Q: The target is a muconolactone isomerase domain-containing protein from Sphingomonadales.

Target sequence: MLYLVKLYADQQALGGGDKRIEIGAGDAAQARLWKAEGRLMGLWRRADCGGAVFVIDAESHEALASDLQALPLFPYLRNIKVTPLLAHPAFPECSKS

Starting nanobody, numbered sequentially: QVQLVESGGSLVQPGGSLRLSCAASGRTFDIDGIGWFRQAPGKEREFVAAIFLGDGSTNYADSAKGRFTLSRDNTKNTVYLQMNSLKPDDTAVYYCAAAFGFFTDVRSPDSGYWGQGTQVTVSS

Predicted structure:
């Protein structure tokens, strides 16, 4: 099942320095793994705030929760929004990766 | 959308100093950090140093520690790489790259928008 995930992180709690670099590297590695597994349909920066949007294929809501918890960024995430997606019957080609 | 321009590369003698500049323009509001990389002839591009624009914290490759210093001018969206005690092995094209927000490894050469590069040559 496809899920639209919107992320925002507390920039003040996230900070900077070597820890911030390691978090970014770990998040990037996880997204590359999802892409290699054919599960990452898209990843975008947010234009409205410091955050990201992605579409991911997960087996269940519980599996998606585990995927999010695997991100080094997870402790700093705020306002996580998850929307399960269905293909639109009139535009099925728009739902392919 | 983001443009990066490096400048300040030149020919210098061993033991000399140079200051490189990286100026960012365009859509810069979510640049998290600026990284410096270099590529010598016949070698892969390698990480040199990075600075986070939020708090000014820095990270250096082992080859740069103690010799190179990053700084920034908050008013000009410009980052500087001060290179001291230069060695012939520092000869390379130096690039800056902008890293954006989440899911970005600022130390990876694949992670950002790049400038055109500036040549540094250390030779007697």
């Amino acid at each position: 099942m496809l899920y639209l995930v919107k992320l925002y992180a507390d920039q003040q709690a996230l900070g900077g320095g070597d820890k911030r670099i390691e978090i970014g590297a770990g998040d990037a590695a996880q997204a590359r793994l999802w892409k290699a597994e054919g599960r990452l349909m898209g990843l975008w920066r947010r234009a409205d705030c410091g955050g990201a949007v992605f579409v991911i294929d997960a087996e269940s809501h519980e599996a998606l929760a585990s995927d999010l918890q695997a991100l080094p960024l997870f402790p700093y995430l705020r306002n996580i929004k998850v929307t399960p997606l269905l293909a639109h019957p009139a535009f099925p080609e728009c739902s392919k990766s | 959308q983001v443009q990066l321009v490096e400048s300040g590369g030149s020919l210098v003698q061993p033991g000399g100093s140079l200051r490189l500049s990286c100026a960012a323009s365009g859509r810069t509001f979510d640049i998290d950090g600026i990284g410096w990389f270099r590529q010598a002839p016949g070698k892969e591009r390698e990480f040199v140093a990075a600075i986070f624009l939020g708090d000014g914290s820095t990270n250096y490759a082992d080859s740069a520690k103690g010799r190179f210093t990053l700084s920034r001018d908050n008013t000009k969206n410009t980052v500087y790489l001060q290179m001291n005690s230069l060695k012939p092995d520092d000869t390379a094209v130096y690039y800056c790259a902008a890293a954006f927000g989440f899911f970005t490894d600022v130390r990876s050469p694949d992670s950002g928008y790049w400038g055109q590069g500036t040549q540094v040559t250390v030779s007697s």

All structures and binding effects here are computed predictions, not measurements.

What does the binder mutation F103→Y in CDR3 do?

A: Predicted affinity is lower. F103 nestles among the target's L7, D27, A31, L43, A52, F54 and L71, whereas tyrosine touches only A28, A31 and L43. This largely nonpolar pocket probably accommodates the added hydroxyl poorly. The starting nanobody remains the best design so far.

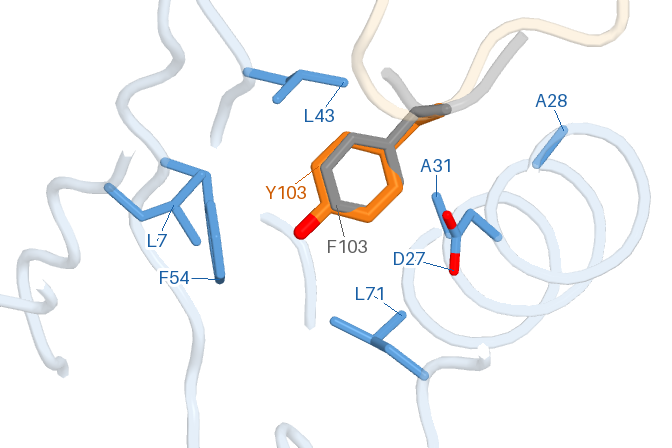
F103→Y by target L7, A31 and L43, with the old side chain gray, the new one orange and the target blue. Each close-up shows one of several predicted models, with close polar atoms joined by dashes; only those that persist from model to model count as bonds in the text.

Q: What about R107→E, also in CDR3?

A: It lowers predicted affinity. Either side chain leans on target I21, and the mutant even gains a salt bridge from binder D110 to target R32. The contacts don't explain the drop.

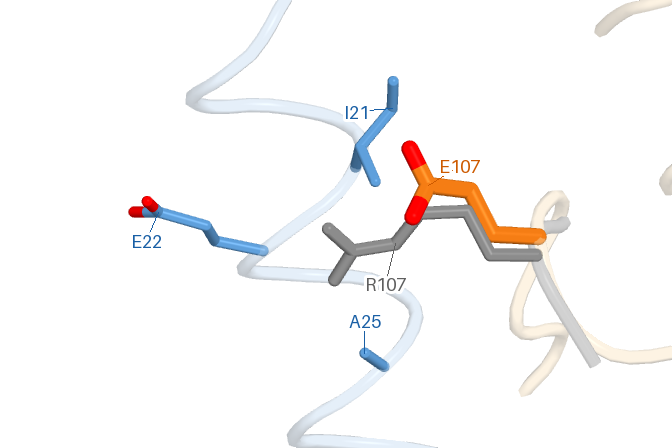
R107→E near target I21, E22 and A25.

Q: And T58→F in CDR2 together with D105→N in CDR3?

A: Predicted affinity is much lower, and no reliable binding arrangement emerges. T58 has no lasting target contact, while D105 rests against A25 on a target helix. The pair leaves open which mutation is responsible.

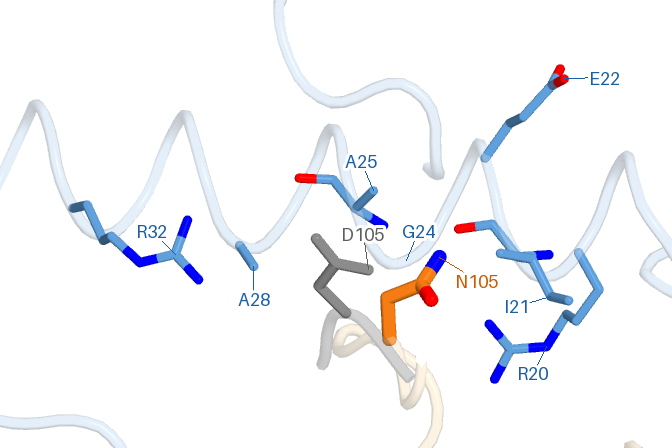
D105→N, overlaid on the earlier pose, near target G24, A25 and R32.

Q: How does F52→S in CDR2 fare?

A: Far lower predicted affinity, with the binder's placement uncertain. F52 covers the target's G16, R20 and I21. Small, polar serine presumably cannot replace that broad nonpolar face.

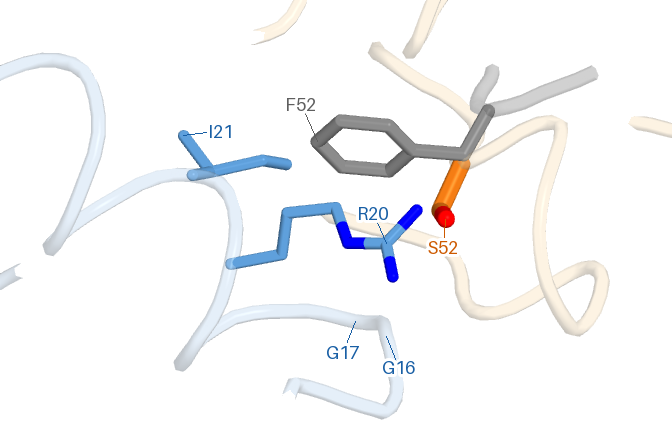
F52→S beside target G16, R20 and I21.

Q: What happens with D105→L?

A: Predicted affinity falls sharply. Leucine might seem a natural partner for target A25, which D105 touches, yet the complex has no dependable pose. Aspartate's charge or compact shape may matter more than that contact suggests.

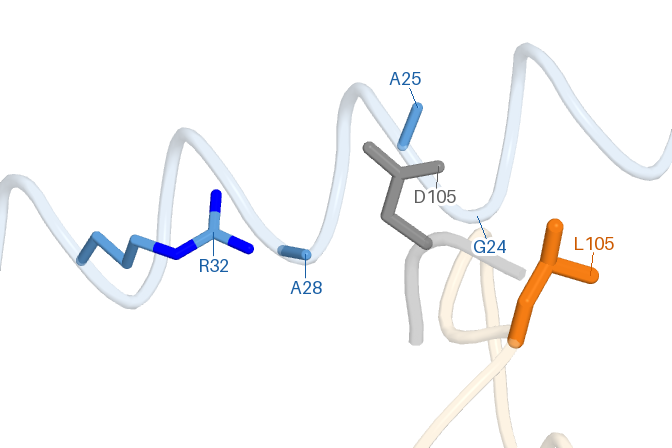
D105→L, overlaid on the earlier pose, near target A25, A28 and R32.

Q: And the CDR3 pair F100→E and F102→S?

A: This mutant's predicted affinity is much lower, and its position is unresolved. F100 lies against target R45, and F102 fits among target A9, G51, A52 and L73. Both mutations trade an aromatic ring for a polar group, so their effects can't be separated.

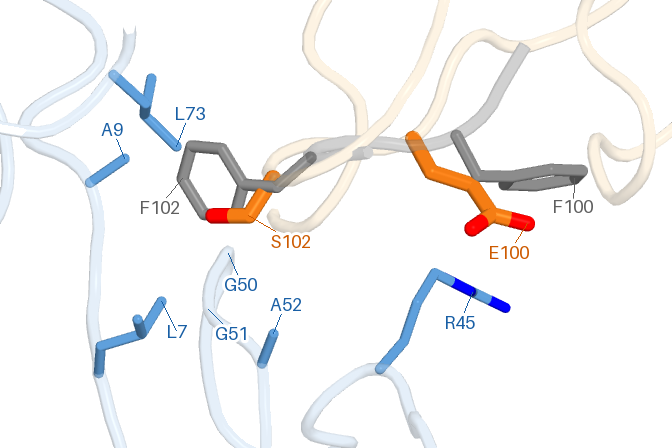
F100→E and F102→S with target R45, A9, A52 and L73.

Q: What does T104→R in CDR3 do?

A: Predicted affinity goes down. Threonine and arginine alike only graze the target's G24, A25 and A28. Arginine adds bulk and charge without finding a partner, but the contacts show no clear cause.

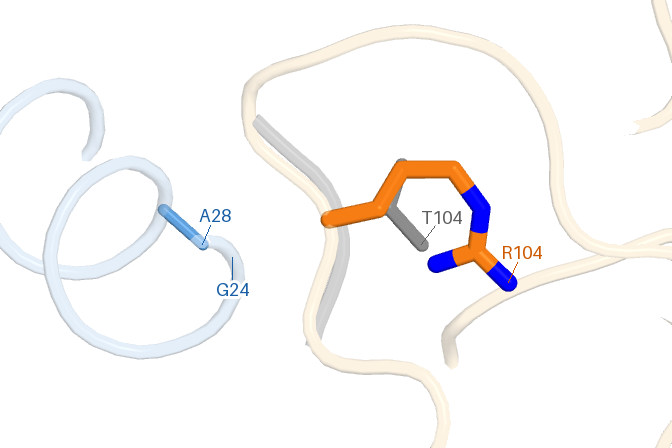
T104→R beside target G24 and A28.

Q: How about F100→E with D105→Q?

A: Predicted affinity is far lower. The mutant gives up the ring against target R45 and the carboxylate beside target A25, and no trustworthy pose results. Either change could be responsible.

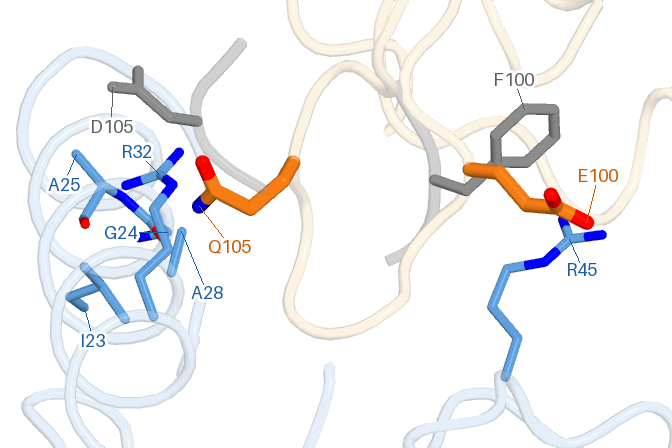
F100→E and D105→Q, overlaid on the earlier pose, near target R45 and A25.

Q: What about G33→A in CDR1?

A: Predicted affinity is higher. Neither residue makes steady contact with the target, and binder F29 loses its contact with target A47, so the interface offers no explanation. Alanine may steady the loop by restricting backbone motion. This becomes the best design so far, and A33 carries forward.

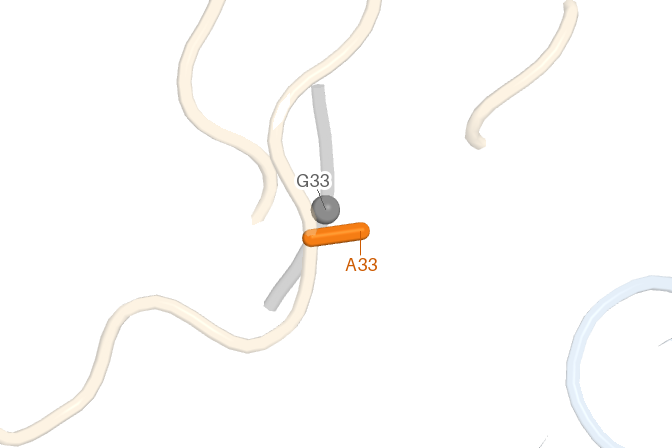
G33→A, with no target residue close enough to draw.

Q: And F100→E alone on that design?

A: It gives much lower predicted affinity and no convincing pose. Glutamate could in principle pair with target R45, but the arginine seems to prefer a flat ring lying against it. This mutation alone could account for the earlier losses that include it.

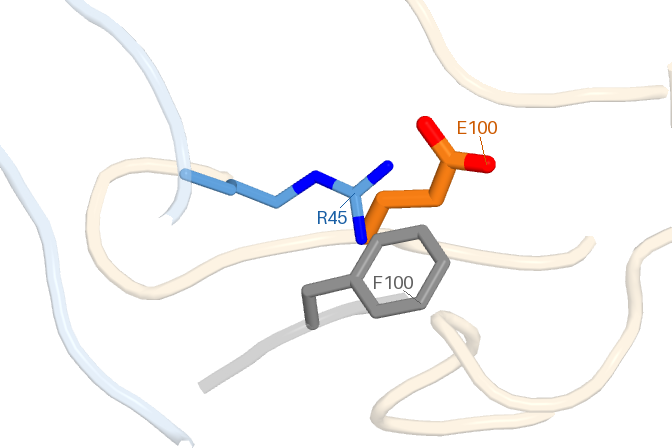
F100→E next to target R45.

Q: What comes of N59→D in CDR2 with F100→Y?

A: Predicted affinity is lower. Y100 still lies against target R45. D59 keeps touching target I21 but loses asparagine's hydrogen bond to target D18, and the like charges may repel. Binder V106 and R107 also leave I21, while binder R27 gains contact and a backbone hydrogen bond with target A47. Neither mutation is isolated, and neither is kept.

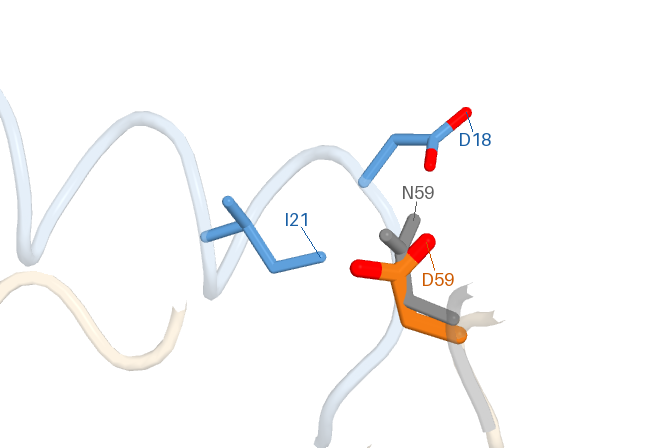
N59→D beside target D18 and I21.

Q: How does F103→L fare?

A: Predicted affinity drops steeply. The pose shifts: leucine meets target L7, G51, A52 and L73, with a backbone hydrogen bond to Q11, but abandons D27, A31, L43, F54 and L71. Binder V106 loses target I21 too. Being nonpolar is apparently not enough without the ring's size and shape.

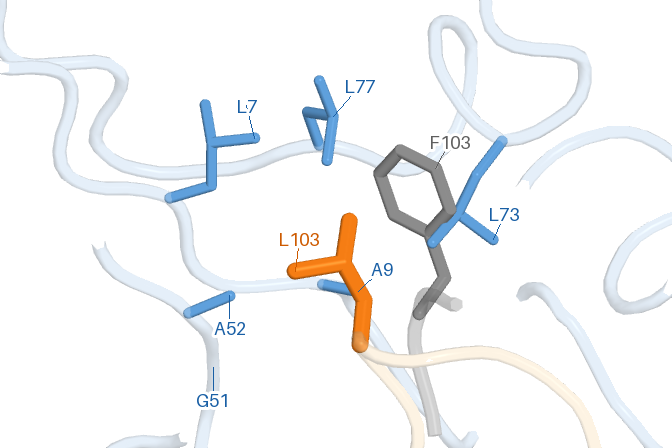
F103→L, with the old binder overlaid on the new pose, near target L7, A52 and L73.

Q: What about S57→Y in CDR2 with A99→K in CDR3?

A: Together they raise predicted affinity. S57 hydrogen-bonds to the backbone of target G17. Tyrosine instead lies against G17 and D18 and hydrogen-bonds to D18, including its backbone. Binder R27 also gains a hydrogen bond to target A47's backbone. Position 99 has no steady contact either way, so tyrosine is the more visible explanation, though its share is unknown. Both mutations join the best design so far.

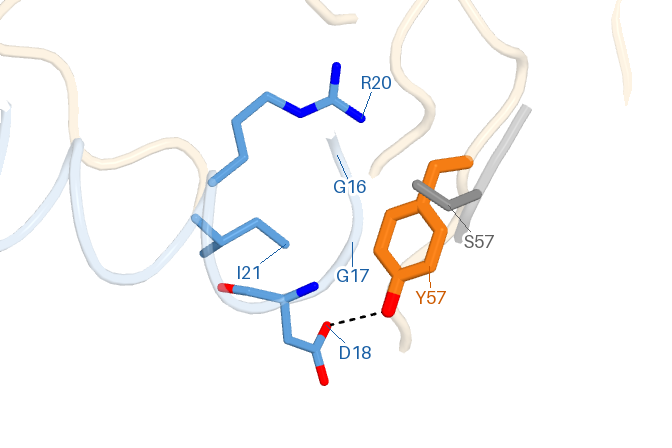
S57→Y near target G17, D18 and I21.

Q: And D30→Y in CDR1?

A: Higher predicted affinity. D30 forms a salt bridge with target R45, while tyrosine settles against the target's loop residues A47 and C49. Binder R27 loses its hydrogen bond to A47, and F102 and F103 lose contact with target A52 and F54, respectively. Covering the nonpolar loop plausibly outweighs these losses and the salt bridge. Y30 is carried forward.

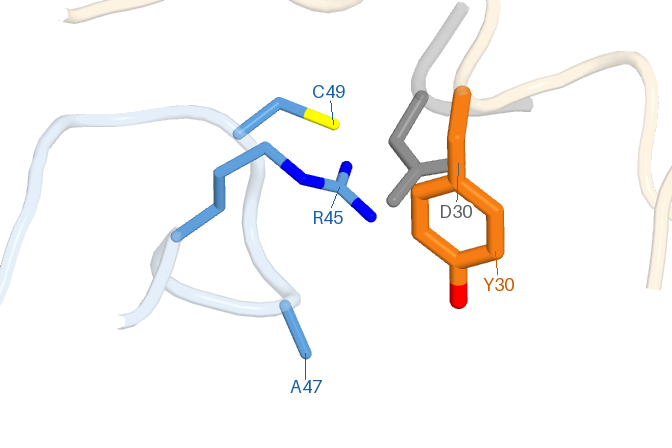
D30→Y with target R45, A47 and C49.

Q: What does F103→H do?

A: Predicted affinity is much lower than for the best design so far. Histidine hydrogen-bonds to target D27 and still touches L43 and L71, but loses L7, A31 and A52. A smaller, polar ring probably fills the pocket too poorly for the new bond to compensate.

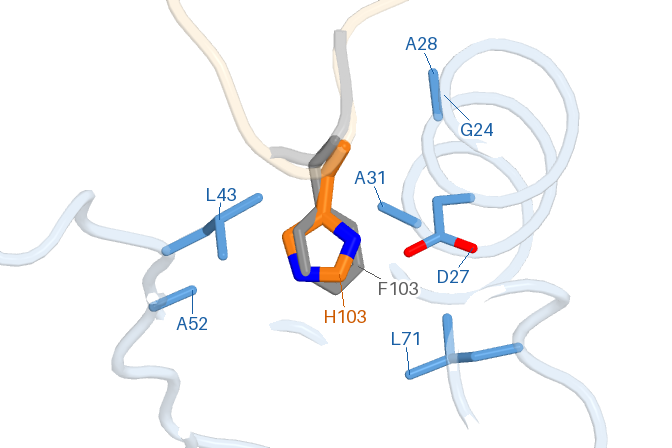
F103→H among target D27, A31, L43 and L71.

Q: How about D105→K?

A: A large fall in predicted affinity, with no credible pose to replace the one where D105 touches target A25. Every replacement tried here removes the negative charge, so attraction to the nearby target R32 may matter, although D105 shows no salt bridge to it.

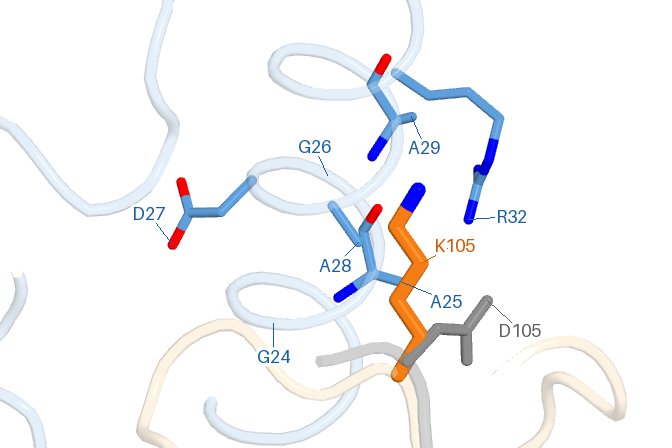
D105→K, overlaid on the earlier pose, near target A25, A28 and R32.

Q: And F52→L with R107→M?

A: Predicted affinity is far lower, and the binder's placement is uncertain. F52 touches target R20 and I21, and R107 also meets I21. Losing the ring would fit the F52→S result, but position 107 is sensitive too, so the cause stays open.

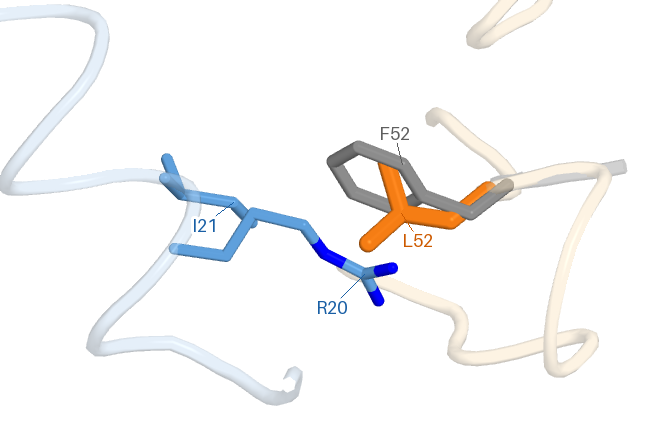
F52→L, overlaid on the earlier pose, beside target R20 and I21.

Q: Which design is best overall?

A: The one carrying D30→Y, G33→A, S57→Y and A99→K. Its predicted affinity is much higher than the starting nanobody's, and its modelled interface is confident.

Final sequence: QVQLVESGGSLVQPGGSLRLSCAASGRTFYIDAIGWFRQAPGKEREFVAAIFLGDGYTNYADSAKGRFTLSRDNTKNTVYLQMNSLKPDDTAVYYCAAKFGFFTDVRSPDSGYWGQGTQVTVSS

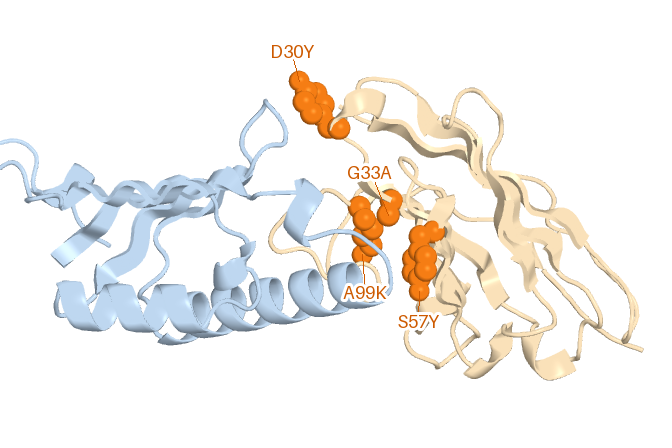
The final complex, with the target pale blue, the binder pale orange and the mutated side chains as orange spheres.

Q: What does this target want from a binder?

A: The predictions favor aromatic rings on its nonpolar patches. In CDR3, F103 fills the pocket around target L7, A31, L43 and L71, F102 sits by A9, G51 and L73, and F100 lies against R45. In CDR2, F52 covers target R20 and I21, and in CDR1, tyrosine at 30 suits target A47 and C49.

Around these, they favor hydrogen-bond donors facing target D18, as Y57 and N59 provide, though neither is tested alone. Binder D55 forms a salt bridge with target R20, and V106 and R107 border target I21. Aspartate is preferred at binder position 105, and alanine over glycine at 33.

The predictions argue against tyrosine, leucine or histidine at 103, serine at 52, glutamate at 100 or 107, arginine at 104, and replacing D105. A new hydrogen bond or salt bridge does not by itself raise predicted affinity, and the close fit of the rings appears to matter more.